Student: The target is the DUF5082 domain-containing protein from Pseudobutyrivibrio sp. YE44.

Target sequence: MSEKSDLYDRINQCNSEIATIKTDISSMDGEITICNMKLTSITSYKTDNENYDMSVGDTWRRQLCNMAIVKQKVANQTYSDSITSCEGLITDLQNCISNAWKMVRDLEDEIRRCQDRIAQIEAEEAEAARRAAEAAASAGA

Starting minibinder: MFKVFDDHLEKLIKAKKILLEYFEEMSDDDDDDLSEEDKKYIEMLKKSIETLEDLIERAKKMQ

Modelled complex:
């Protein structure tokens, strides 16, 4: 394969990788949006759970054993852990997106280097063709 | 990190399902004796479970 053919193949590969990475970035942006919506919901559910008074009301709540009150308290604590974990997931996704954009820019730089090398090769081919035409004209003469 | 995240969410789901069991045992005959506040709390428990199960599923897809 010629060097120029290899360079065009590399450009095509880089463009394909860029397209794939951009699709992944779009997917991760979607996940962040969904996780943020879930985080808002979880925070609201934590507040609702904290504000629900199991000790108030009629017979059924007073008949609930201390176990139900303990489970409500465990849920309140576990909400806090879940919020922290969800925030961690969002941060991890944001870091992945940042790294993915750097990969895209690196690939774009490689495409530009391939294009520059192709232009150099084409200039060398044009010069060689000019020299060959001059040599043929001299031999004819 | 995702395994610890999944473990925390599973514990919360379990606690909420147990709370739902308590409400179901006390309203055995499908009667609407529950107050509006109790009905809202039950609905919150169900929605929280769905939200947490969805988060687990999404986190597993990222692993």
């Amino acid at each position: 394969m010629s060097e120029k053919s290899d360079l065009y193949d590399r450009i095509n590969q880089c463009n394909s990788e860029i397209a794939t990475i951009k699709t992944d970035i779009s997917s991760m942006d979607g996940e962040i949006t969904i996780c943020n919506m879930k985080l808002t919901s979880i925070t609201s559910y934590k507040t609702d759970n904290e504000n629900y008074d199991m000790s108030v009301g009629d017979t059924w709540r007073r008949q609930l054993c201390n176990m139900a009150i303990v489970k409500q308290k465990v849920a309140n604590q576990t909400y806090s852990d879940s919020i922290t974990s969800c925030e961690g997931l969002i941060t991890d996704l944001q870091n992945c997106i940042s790294n993915a954009w750097k990969m895209v820019r690196d690939l774009e730089d490689e495409i530009r280097r391939c294009q520059d090398r192709i232009a150099q090769i084409e200039a060398e081919e044009a010069e060689a063709a000019r020299r060959a035409a001059e040599a043929a004209a001299s031999a004819g003469a | 990190m995702f395994k610890v995240f999944d473990d925390h969410l599973e514990k919360l789901i379990k606690a909420k399902k147990i709370l739902l069991e308590y409400f179901e045992e006390m309203s055995d005959d499908d009667d609407d004796d529950l107050s509006e506040e109790d009905k809202k709390y039950i609905e919150m428990l169900k929605k929280s479970i769905e939200t947490l199960e969805d988060l687990i599923e999404r986190a597993k897809k990222m692993q």

Tutor: All structures and binding effects here are computed rather than measured, so they may be mistaken.

Student: What is the predicted verdict on D54→Y in the binder?

Tutor: Detrimental. D54, on the binder's second helix, forms a salt bridge with target K38. Tyrosine removes the negative charge, which may explain why the mutant has no reliable pose. The starting design remains the parent sequence.

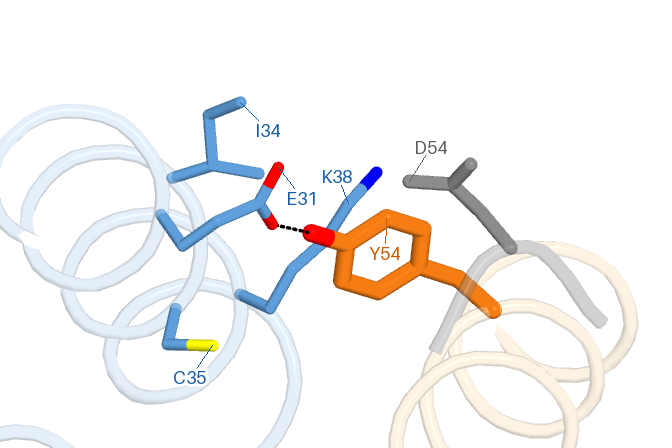
D54→Y near target E31, I34, C35 and K38, with the old side chain gray, the new one orange and target residues blue. Dashes in these pictures mark polar contacts in a single prediction; the description keeps to bonds found in a majority of the models.

Student: Briefly: F2→M, F5→Y, D38→I and Y41→N, and predicted binding?

Tutor: They impair it. On the first helix, F2 and F5 lie against target L89, while on the second, D38 and Y41 hydrogen-bond to target Y52 and N49, respectively. The mutant cannot be placed with confidence, and no single change can be blamed.

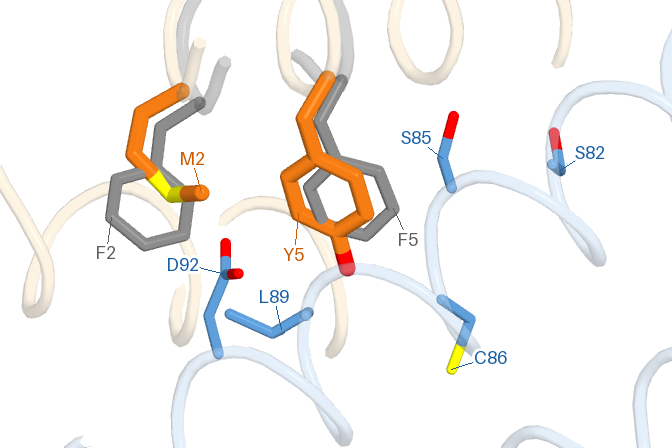
F5→Y and F2→M, laid onto the earlier pose, near target S85, C86 and L89.

Student: Could you tell me whether F5→Y with L12→E improves affinity?

Tutor: Yes, predicted affinity improves. Y5 keeps target S85 but loses C86 and L89. E12, on the first helix, gives up target A75, stays against T78 and Y79, and adds a hydrogen bond to S82 that leucine's side chain cannot make. That bond may help, though neither change is isolated. This becomes the parent sequence.

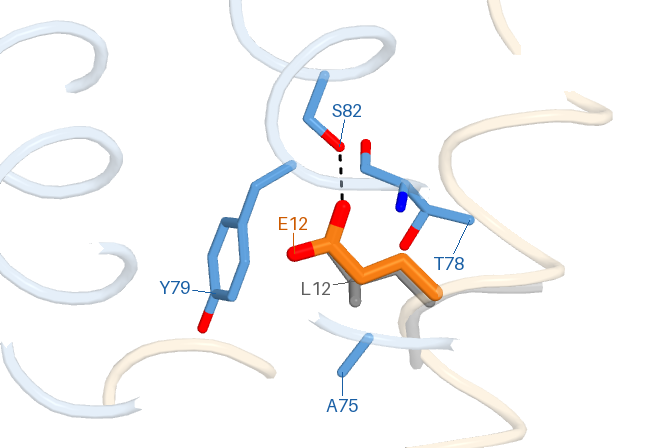
L12→E beside target A75, T78, Y79 and S82.

Student: Is the mutant with S48→M and D54→Q worth pursuing?

Tutor: No, it is predicted to bind worse, and its placement is uncertain. The small S48 rests against target Y45, where methionine may be crowded, and neutral glutamine cannot keep the salt bridge to target K38. Either could be responsible.

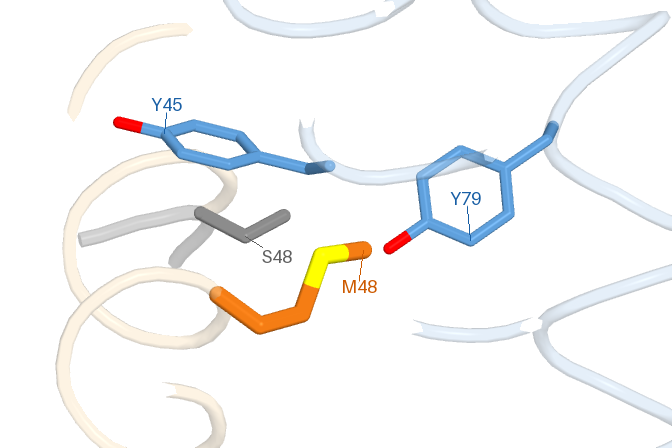
S48→M, laid onto the earlier pose, near target Y45 and Y79.

Student: Is K47→F expected to increase affinity?

Tutor: No; a decrease is expected. K47, on the second helix, lies against target Y45. Pairing aromatic rings sounds attractive, but no dependable pose emerges, so the contacts leave the loss unexplained.

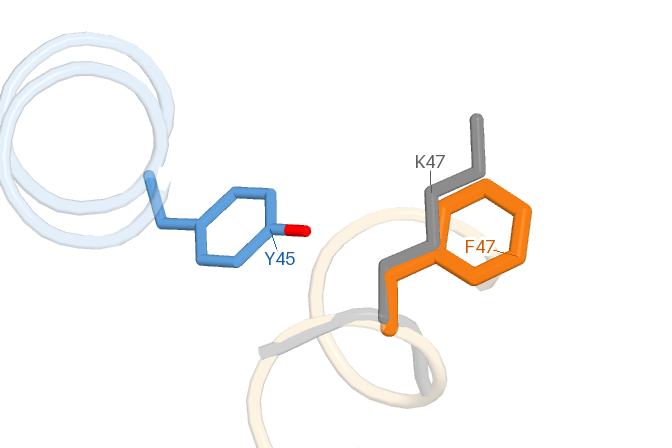
K47→F beside target Y45.

Student: Gain, loss or no change from E25→D, K47→V, L55→M and A59→I?

Tutor: A predicted loss. D25 loses a faint contact with target L64, V47 keeps target Y45, M55 trades target C86 for C35 and K38, and I59 settles against target L89. Elsewhere, packing on target V74, A75 and D48 disappears, perhaps outweighing the additions.

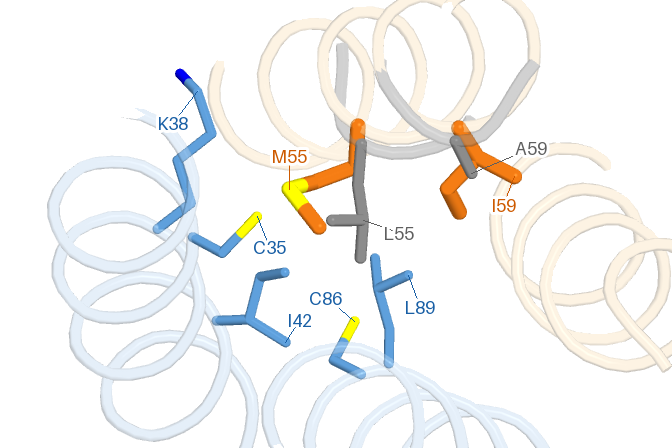
L55→M and A59→I near target C35, K38, C86 and L89.

Student: Verdict on Y41→M with R58→K?

Tutor: Strongly detrimental, by prediction. Y41 hydrogen-bonds to target N49 and nestles against Y52 and M54, while R58 forms a salt bridge with target E31. Methionine lacks the ring and hydroxyl, and lysine has less reach than arginine. Either may matter, and the mutant finds no convincing pose.

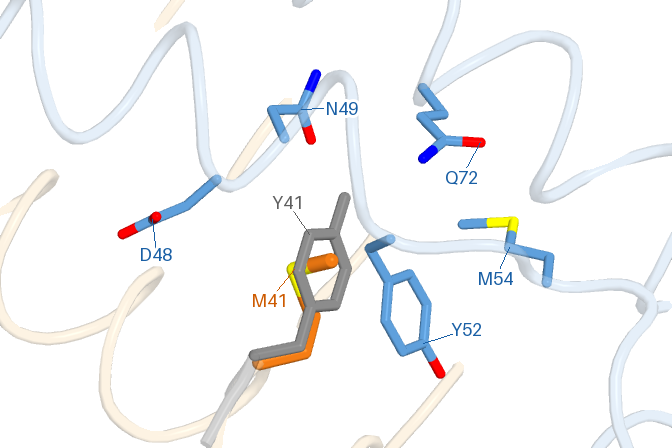
Y41→M, laid onto the earlier pose, near target N49, Y52 and M54.

Student: Briefly: L52→I plus L55→A, and binding?

Tutor: They are predicted to impair it. These second-helix leucines touch target I42 and C86, respectively. Neither replacement holds a lasting contact, and the binder sits differently, suggesting that one or both leucines help seat the helix.

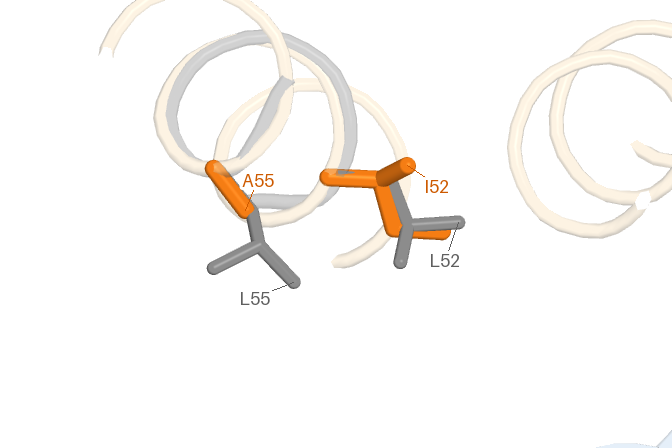
L55→A and L52→I, with the old binder laid onto the new pose and no target residue close enough to draw.

Student: Could you tell me whether K16→R, E25→W, L34→M and M44→L improve affinity?

Tutor: No, computed affinity drops. In the parent sequence, K16 hydrogen-bonds to target Y79, and M44 fits against target Y45, D48 and N49; binder E25 and L34 only graze the surface. Branched leucine might fit less well than flexible methionine, but without a trustworthy pose the cause stays open.

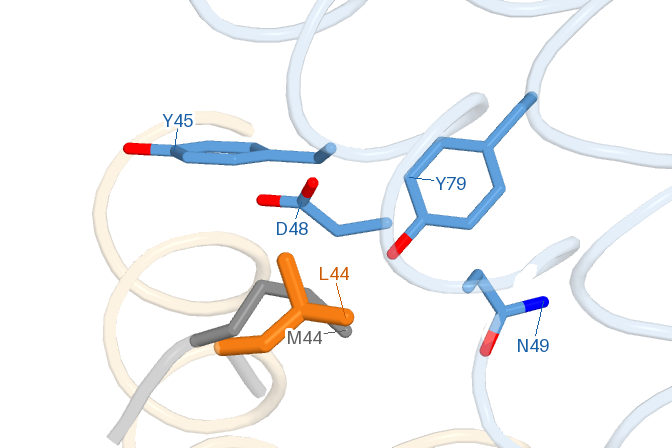
M44→L among target Y45, D48, N49 and Y79.

Student: Is the Y41→E mutant worth pursuing?

Tutor: No, it is predicted to bind far worse, with no reliable placement. Glutamate cannot reproduce the ring's packing against target N49, Y52 and M54, and it may be repelled by target D48. This lone change suggests the tyrosine is important, consistent with the mutants carrying asparagine or methionine there.

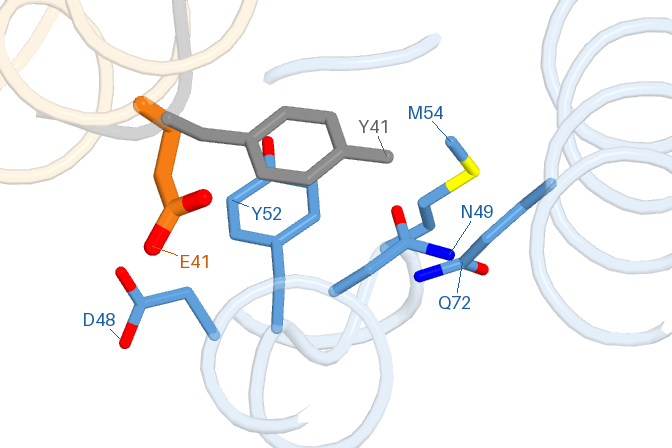
Y41→E, laid onto the earlier pose, near target D48, N49, Y52 and M54.

Student: Is Y22→M expected to increase affinity?

Tutor: No; essentially no change is expected. On the first helix, methionine keeps tyrosine's contacts with target W60, M67 and A68 and adds L64, while other contacts come and go. This largely nonpolar patch seems to accept either side chain. The parent sequence keeps Y22.

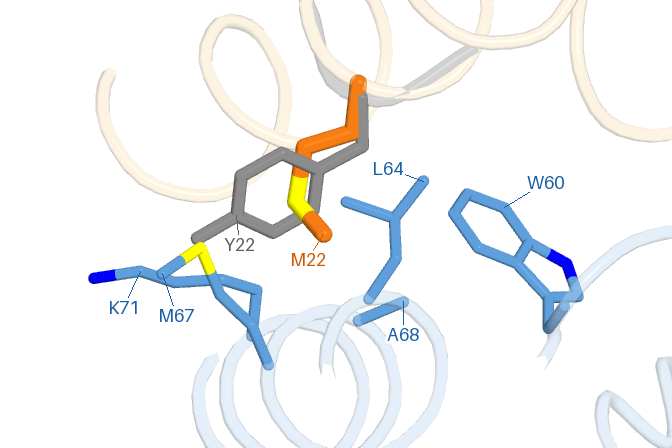
Y22→M against target W60, L64, M67 and A68.

Student: Gain, loss or no change from F2→Y?

Tutor: No real change is predicted. In the current parent sequence, F2 has no persistent contact with the target, and neither does tyrosine, so the added hydroxyl apparently has nothing to offer. F2 stays.

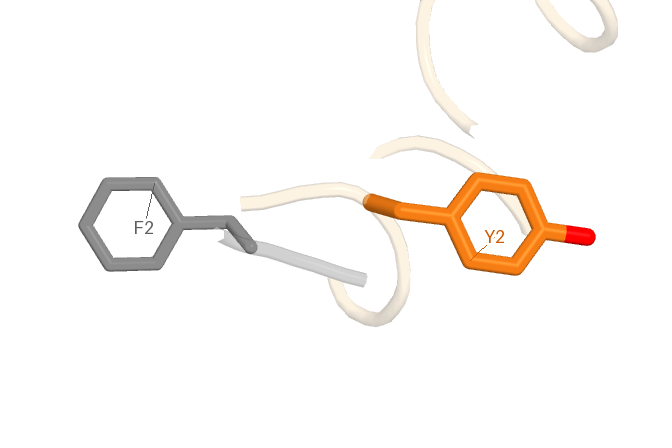
F2→Y, with the old binder laid onto the new pose and no target residue near enough to show.

Student: Verdict on M26→I with L34→F?

Tutor: Beneficial, according to the prediction. I26, on the first helix, keeps target T59 and W60 and adds L64, a suitable nonpolar partner. In the loop, F34 makes no stable contact where leucine brushed target T59. The extra packing may help, despite a lost hydrogen bond from binder K16 to target Y79, but the credit cannot be divided. Both changes enter the parent sequence.

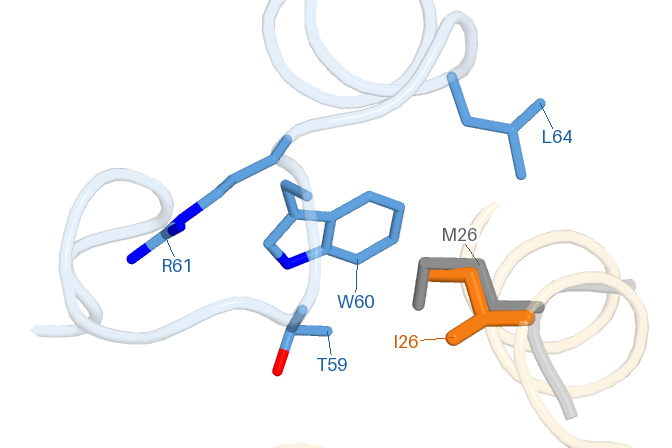
M26→I beside target T59, W60 and L64.

Student: Briefly: D33→I and predicted binding?

Tutor: It improves it. The loop aspartate has no regular partner on the target, and isoleucine only skims target W60. However, the pose shifts: binder Y5 gains packing on target G88 and L89 and a hydrogen bond to D92, while some other first-helix contacts lapse. The benefit may therefore be indirect. I33 is carried forward.

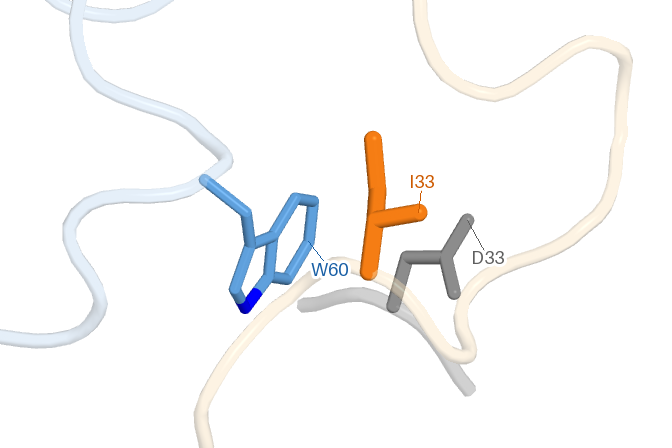
D33→I near target W60, with the old binder laid onto the new pose.

Student: Could you tell me whether E12→A, K16→D, Y22→M and R58→V improve affinity?

Tutor: Yes, modelled affinity improves. A12 retains only target T78, and D16 adds a hydrogen bond to target Y79. M22 loses tyrosine's bond to the backbone of target L64 but gains W60. V58 exchanges the salt bridge with target E31 for packing on E31, C35 and L89. These gains may outweigh the lost polar contacts, though no change can be credited alone. All four join the parent sequence.

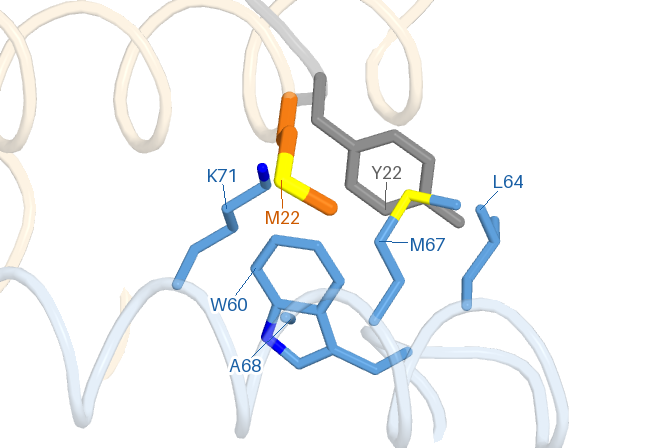
Y22→M among target W60, L64, M67, A68 and K71.

Student: Is the mutant with Y5→H, L9→F, A12→E and F23→Q worth pursuing?

Tutor: No, it is expected to bind worse. H5 keeps tyrosine's partners, F9 extends from target S82 to S85 and C86, and E12 adds hydrogen bonds to target T78 and Y79. But F23 lies against target Y52 and W60, whereas Q23 hardly reaches W60. Losing that aromatic packing is a plausible cause, though unproven.

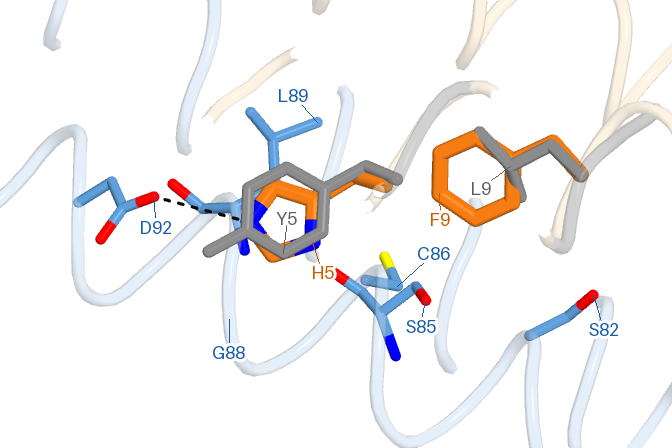
Y5→H and L9→F near target S82, S85, C86, L89 and D92.

Student: Are M1→D and H8→R expected to increase affinity?

Tutor: No; it is expected to stay about level. Either residue at the binder's tip only brushes target D92. H8 touches target D81 and hydrogen-bonds to S85, while arginine makes only glancing contacts, so that bond may be dispensable. Neither change is kept.

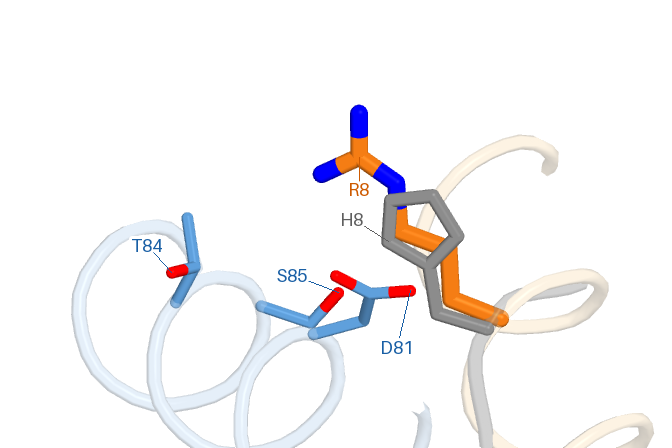
H8→R beside target D81, T84 and S85.

Student: Which design comes out best overall?

Tutor: The current parent sequence, predicted to bind far better than the start and with a confidently modelled interface. It carries F5→Y, L12→A, K16→D, Y22→M, M26→I, D33→I, L34→F and R58→V.

Final sequence: MFKVYDDHLEKAIKADKILLEMFEEISDDDDDIFSEEDKKYIEMLKKSIETLEDLIEVAKKMQ

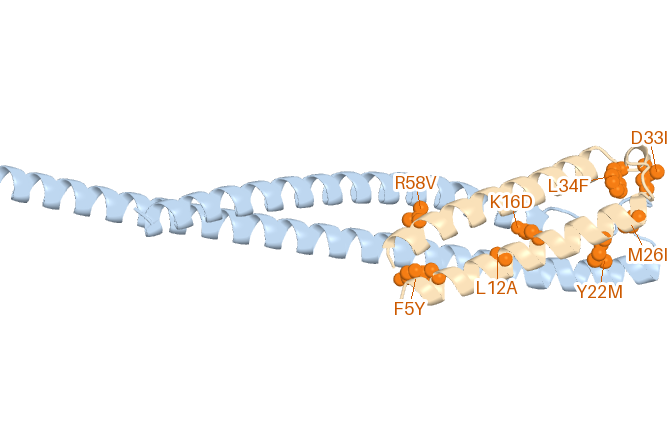
The final complex, with the target pale blue, the binder pale orange and side chains that differ from the start as orange spheres.

Student: What does this target want from a binder?

Tutor: The predictions favor two helices that combine nonpolar packing with well-placed polar groups. The clearest case is tyrosine at binder position 41, against target N49 and Y52. Single changes also support keeping an acidic D54 opposite target K38, and K47 rather than phenylalanine beside target Y45. In the loop, isoleucine is favored over aspartate at 33.

The remaining evidence comes mostly from grouped changes and is less certain. It favors hydrophobic side chains at binder positions 22, 23 and 26 around target W60, methionine at 44 and a small serine at 48 by target Y45, and leucines at 52 and 55 against target I42 and C86. Binder Y5 and D16 supply hydrogen bonds to target D92 and Y79, while small nonpolar residues are accommodated at binder positions 12 and 58.

The predictions argue against replacing the binder's Y41 or removing the charge at 54 and, more tentatively, against shrinking 55 or making 23 polar. Extra contacts at one position are no assurance of better predicted binding when packing is lost elsewhere.